# Mutating a nanobody against a barstar family protein

The target was a barstar family protein from *Cypionkella* sp.

Target sequence: MKTQADIQATRPAIQIEIKGASISSIAGFYREINRVFMAGEDWVLGDSLDALSDMLYGGYGVAAGGGAVVILWSDMAQSRAALGVEATRGWLLAKLNTPGKFDRVAVQAQLDALERGDGPSYFAIIESIFAEHPRFQIVQA

Starting nanobody, numbered sequentially along the chain: EVQLVESGGGLVQTGDSLRLSCAASGSTSGINAMAWFRQAPGKQRELVARVSNDGGTRYADFAKVRFTISRDTAKQTVYLQMSSLRPEDTAVYYCAVLKDYRAYWGQGTQVTVSS

Computed backbone of the complex, before any changes:
Amino acid sequence: MKTQADIQATRPAIQIEIKGASISSIAGFYREINRVFMAGEDWVLGDSLDALSDMLYGGYGVAAGGGAVVILWSDMAQSRAALGVEATRGWLLAKLNTPGKFDRVAVQAQLDALERGDGPSYFAIIESIFAEHPRFQIVQA
Amino acid sequence: EVQLVESGGGLVQTGDSLRLSCAASGSTSGINAMAWFRQAPGKQRELVARVSNDGGTRYADFAKVRFTISRDTAKQTVYLQMSSLRPEDTAVYYCAVLKDYRAYWGQGTQVTVSS
Repeated sequence: MKTQADIQATRPAIQIEIKGASISSIAGFYREINRVFMAGEDWVLGDSLDALSDMLYGGYGVAAGGGAVVILWSDMAQSRAALGVEATRGWLLAKLNTPGKFDRVAVQAQLDALERGDGPSYFAIIESIFAEHPRFQIVQA
Repeated sequence: EVQLVESGGGLVQTGDSLRLSCAASGSTSGINAMAWFRQAPGKQRELVARVSNDGGTRYADFAKVRFTISRDTAKQTVYLQMSSLRPEDTAVYYCAVLKDYRAYWGQGTQVTVSS
């Protein structure tokens, strides 16, 4: 019989891989997220940062249950570049071109900060969302 | 087990308001959050809004202007007040409850917004 110390020293975690080289756009990021996190579900998670945050909050997909998750993010530098300032600008401009749907003052402020170099890229926002959920640990590979 | 009963959906005109309700019953201890999602035909399912036990809320960007989520903790009921409805809000709206790290889903209520 294994000792209590042996059991506590080996804490299993779910290990998954985000294939960063396959992420060439914001839409591509959500395709990879759905492929990796939502494979066991019979529905598809919508393409938004709020949906990502909600998924990591828990209850469905890989996030169901309370266990730790180790995420191997291969080619993460490619993902960071693909979701950089240009992609972020395009995303914010698309929101501004959709009258009445989004808080235009907040979106404009976000765009202004991005253009000054003071605002986060889409990738940086993704990183901050994962950081809010410490059970998910990203390992750059 | 948690049972969810949704109500308040229907056919309305552009500009109208609707209030969706979802009552949770059964084993309701340990509910951490209640939420609304929606899914239009041929589209992905997307978060509309979530309210947690501490009263904190999170809204999808498209919902922040026109929708309000609230919770009556005594009744274990979540509401979604929708205003200035548009045809693109047409969808099945699903109530969800997070309990013990697991989501429980309602059957959905149809909201149809005509021009």

Every structure and binding outcome here came from computation, not from experiment.

## R50→W

R50→W in the binder, compared with the starting design, produced far looser predicted binding. In the parent, this CDR2 arginine formed a salt bridge with target D54 and lay against target Y57. The variant could not be placed reliably on the target, plausibly because tryptophan added rigid bulk while removing the charge that paired with D54.

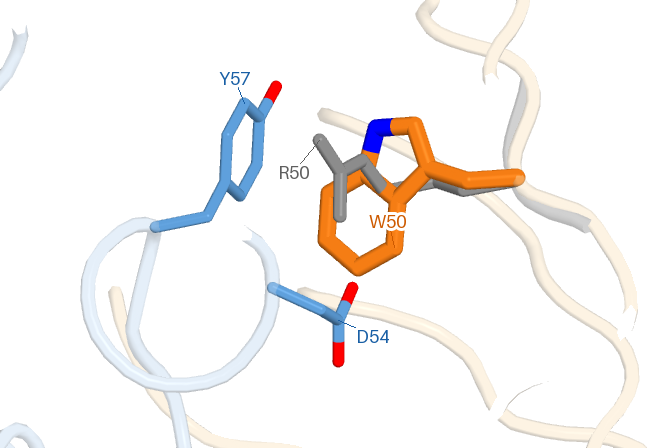
R50→W overlaid on the parent's pose, with the old side chain gray, the new one orange, and target D54 and Y57 blue. Here and below, any dashes link polar atoms that lie close in one sampled model; the description keeps to bonds found in a majority of the models.

## S52→D

With S52→D applied, predicted binding was greatly reduced. The CDR2 serine had only grazed target Y57, and the variant had no dependable binding mode. A negative charge may have been unwelcome beside that aromatic ring.

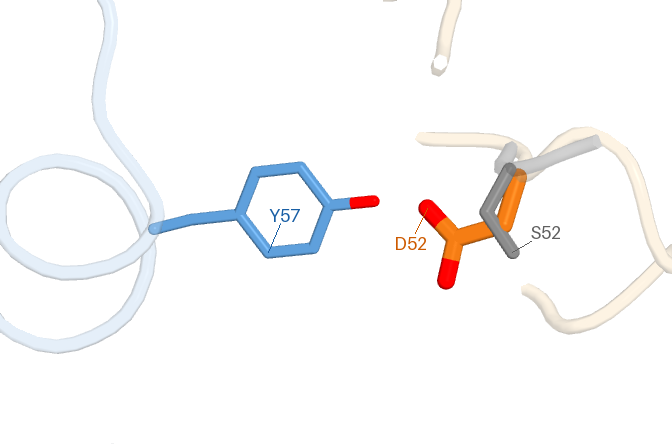
S52→D overlaid on the parent's pose, beside target Y57.

## R58→I + Y101→L + R102→E

For the R58→I + Y101→L + R102→E variant, modelled affinity declined steeply. In the parent, CDR2's R58 formed a salt bridge with target D50 and touched S53. In CDR3, Y101 lay against target G65 and G66, sharing a backbone hydrogen bond with G65, while R102 brushed target G59.

No convincing complex emerged. Removing two positive charges and adding a negative one probably suited this acidic site poorly, but no single mutation could be blamed.

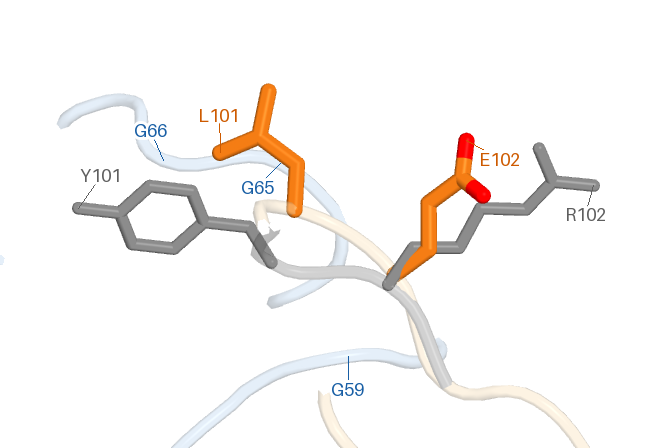
Y101→L and R102→E overlaid on the parent's pose, with target G59, G65 and G66.

## N32→D

Predicted binding after N32→D was stronger. This CDR1 residue sat at the fringe of the interface, scarcely reaching target Y57 as either asparagine or aspartate, so the contacts did not explain the gain. The variant became the new parent.

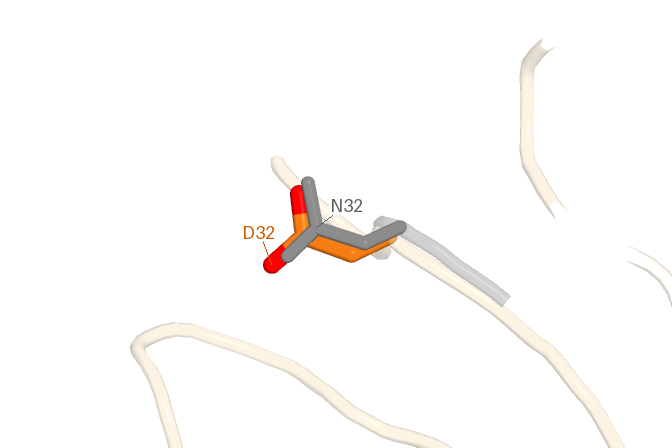
N32→D, with no target residue close enough to draw.

## A103→S

A103→S weakened modelled binding severely. This CDR3 alanine rested on target G59, and their backbones shared a hydrogen bond. With serine, the binder's placement became uncertain. Serine adds only a hydroxyl, but burying one without a partner is costly, which may have mattered where two backbones came so close.

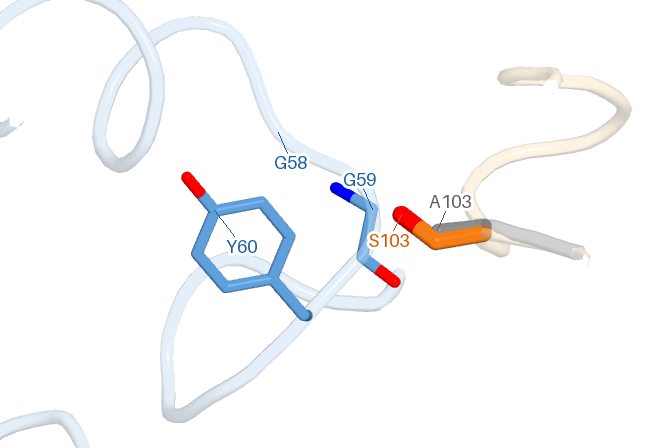
A103→S overlaid on the parent's pose, with target G58, G59 and Y60.

## R58→P

Introducing R58→P was predicted to lower binding sharply. The parent's arginine formed a salt bridge with target D50 and a hydrogen bond with target S53. Proline's side chain can do neither, and it may also have distorted the binder's backbone. The variant yielded no trustworthy complex.

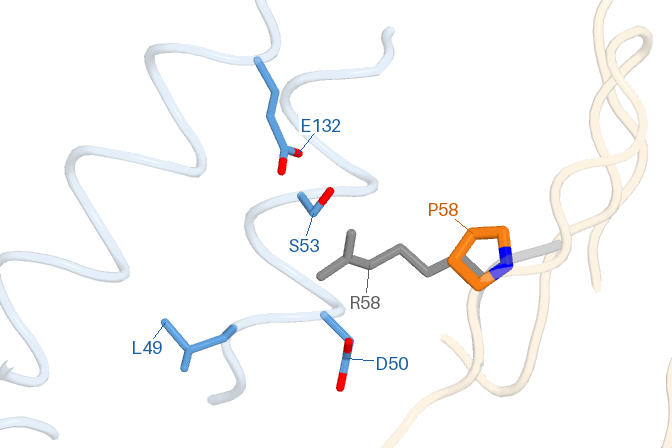
R58→P overlaid on the parent's pose, near target D50 and S53.

## R50→P

Compared with the parent, R50→P produced much looser computed binding. Like tryptophan, proline could not replace the salt bridge to target D54, and the binder's position was again unresolved. Two such different replacements faring alike suggested that the arginine itself mattered.

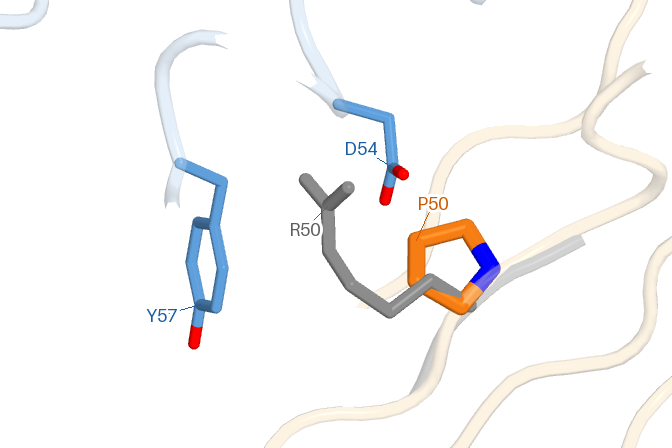
R50→P overlaid on the parent's pose, with target D54 and Y57.

## L98→I

With L98→I applied, expected binding was reduced. Both side chains at this CDR3 position touched target Y57, so no lost contact accounted for the drop. Isoleucine branches closer to the backbone than leucine and perhaps fitted the same space less comfortably.

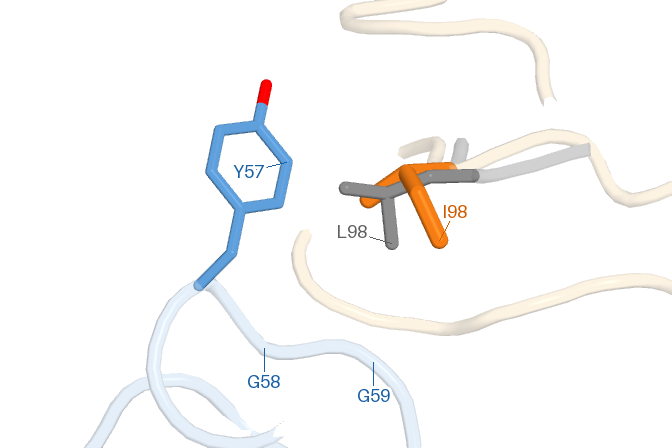
L98→I with target Y57, G58 and G59.

## A103→L

For the A103→L variant, predicted affinity fell a long way. Alanine's close approach to target G59 gave way to an uncertain arrangement. Leucine is nonpolar, so polarity alone could not explain this position's sensitivity, and limited room seemed likelier.

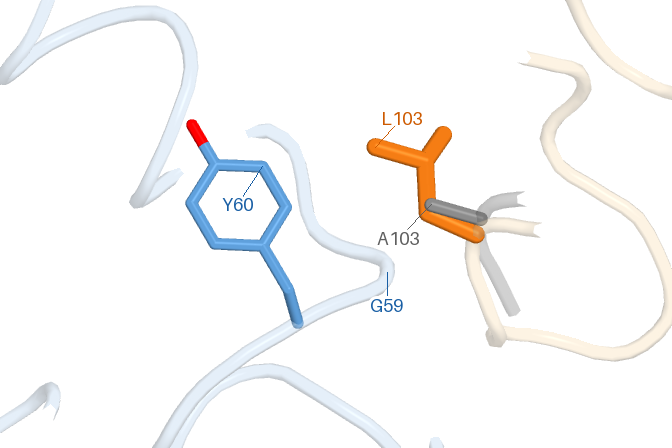
A103→L with target G59 and Y60.

## A103→I

Modelled binding after A103→I was far weaker, and again no reliable complex formed. Serine, leucine and isoleucine are all larger than alanine. The simplest reading was that extra bulk kept the binder's backbone from reaching target G59.

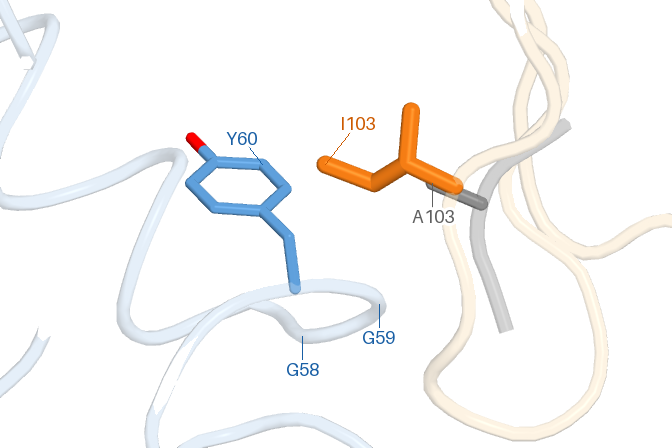
A103→I overlaid on the parent's pose, with target G58, G59 and Y60.

## S52→D on the D32 parent

S52→D, now in a parent carrying D32, weakened predicted binding, though less drastically than before. This time the complex could be modelled, and aspartate made a hydrogen bond to target Y57, which serine had hardly touched. That bond may not have repaid the cost of stripping water from a charged group.

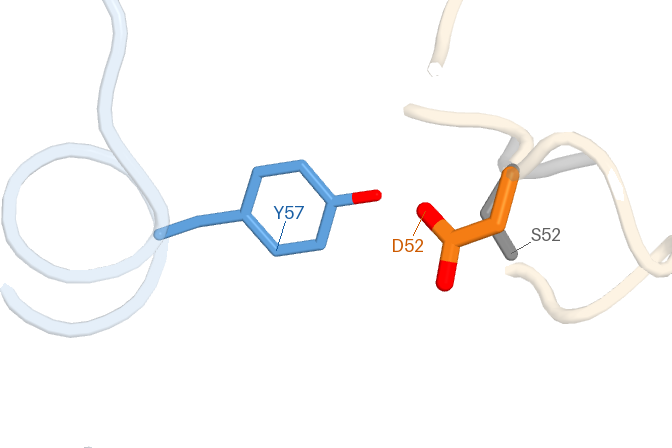
S52→D beside target Y57.

## R58→A

Introducing R58→A lowered computed binding greatly and left no clear binding mode. Alanine removes the atoms that reached target D50 and S53 without proline's backbone constraints. This pointed to the loss of the long, charged side chain as a problem in both variants.

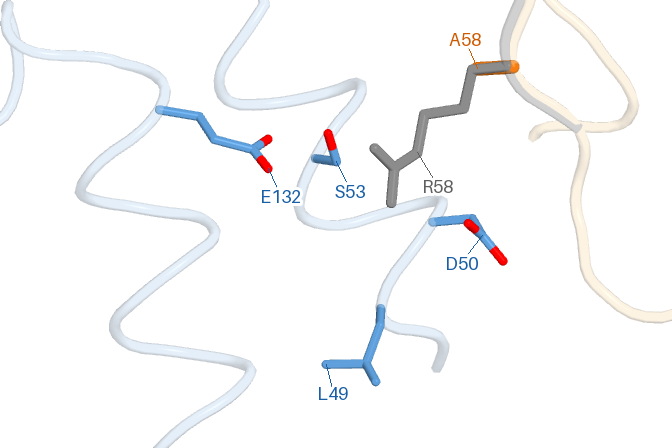
R58→A overlaid on the parent's pose, near target D50 and S53.

## D32→R + R58→L + L98→I

Relative to the parent, D32→R + R58→L + L98→I produced far looser predicted binding. The mutations reversed the charge at the binder's position 32, removed the arginine serving target D50 and S53, and reshaped a side chain facing target Y57. The complex could not be modelled with confidence. Earlier variants cast suspicion on the latter two mutations, but the three effects could not be separated.

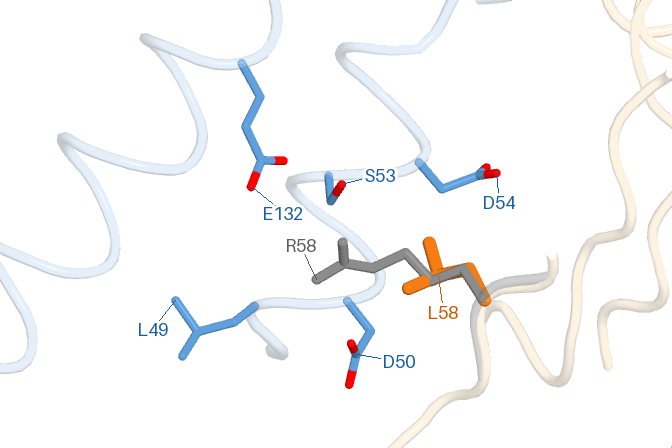
R58→L overlaid on the parent's pose, near target D50, S53 and D54.

## A33→Y

With A33→Y applied, modelled binding was reduced. The CDR1 tyrosine kept alanine's contact with target Y57 and added a hydrogen bond to target D54. However, binder R50 lost its packing against D54, and binder R58 its packing against target S53. The large ring may have disturbed these arginines at a cost greater than its own contribution.

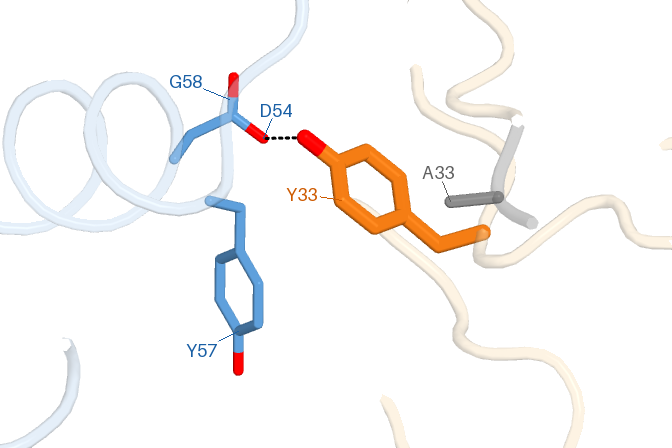
A33→Y with target D54, Y57 and G58.

## S52→F

For the S52→F variant, predicted affinity improved greatly. Phenylalanine settled against target Y57, which serine had only skimmed. Elsewhere, binder A103 gained contact with target Y60, while binder R58 lost its salt bridge to target D50, so that particular pairing appeared dispensable.

Together with the two aspartate variants, this suggested that Y57 was better served by a nonpolar ring at binder position 52 than by a charged hydrogen-bond partner. The variant, carrying D32 and F52, became the parent.

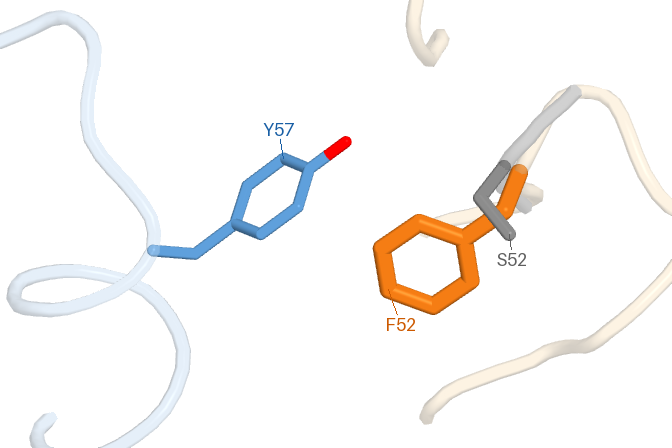
S52→F beside target Y57.

## Y59→I + Y101→N + R102→S

Computed binding after Y59→I + Y101→N + R102→S was stronger. The mutated positions kept their contacts. In CDR2, I59 still only brushed target D50. In CDR3, S102 grazed target G59, and N101 lay against target G65 and G66, retaining the backbone hydrogen bond to G65.

The differences appeared elsewhere: binder L98 gained contact with target G58 and G59, while binder A33 and R50 lost theirs with target Y57. CDR3 may have settled more closely onto the target's glycine-rich loop, though no one mutation could be credited. All three were kept.

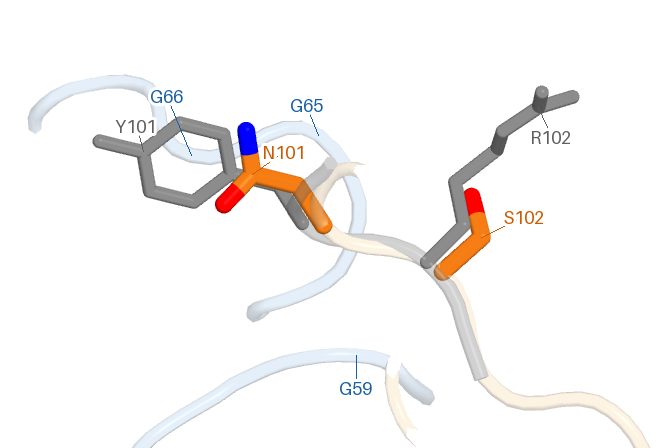
Y101→N and R102→S with target G59, G65 and G66.

## N32→D + S52→F + Y59→I + Y101→N + R102→S

The best design carried these five mutations. Its interface was modelled with confidence, and its predicted binding was far stronger than the starting nanobody's.

Final sequence: EVQLVESGGGLVQTGDSLRLSCAASGSTSGIDAMAWFRQAPGKQRELVARVFNDGGTRIADFAKVRFTISRDTAKQTVYLQMSSLRPEDTAVYYCAVLKDNSAYWGQGTQVTVSS

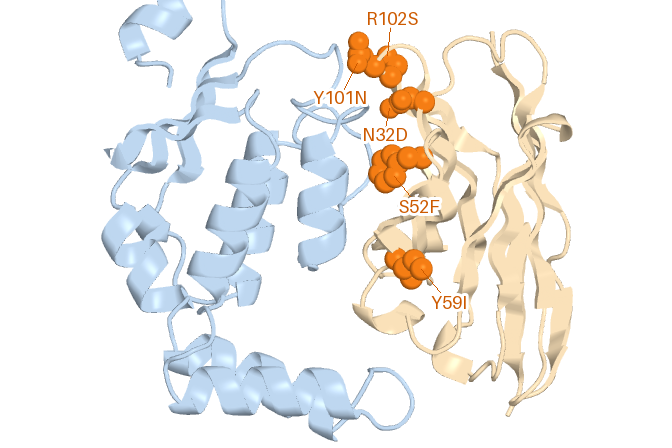
The final complex, with the target pale blue, the binder pale orange, and side chains that differ from the start as orange spheres.

## What this target wants from a binder

The predictions favored arginines at binder positions 50 and 58, facing the target's acidic helix. In the final model both formed salt bridges with target D54, and every variant that replaced either fared far worse. For target Y57, on the same helix, they favored nonpolar packing from phenylalanine at binder position 52 and leucine at 98.

Along the target's glycine-rich loop, the modelled hydrogen bonds ran between backbones. Binder position 103 did best as a small alanine, whereas 101 kept its bond as either tyrosine or asparagine. Aspartate was preferred to asparagine at binder position 32, for reasons the contacts left open.

The binder's framework also carried much of the modelled interface, although these residues were never varied. Aromatic F37 and W105 met target W43, Q44 and R45 hydrogen-bonded to the target's V44–D47 loop, and L47 lay on the acidic helix. Binder D61 paired with target K95, while F62 and V65 contacted target F102.

The predictions argued against removing either CDR2 arginine, enlarging A103, or placing aspartate at 52, isoleucine at 98 or tyrosine at 33. At both 33 and 52, an added hydrogen bond came with weaker predicted binding, so a new contact was best judged together with what it might displace or bury.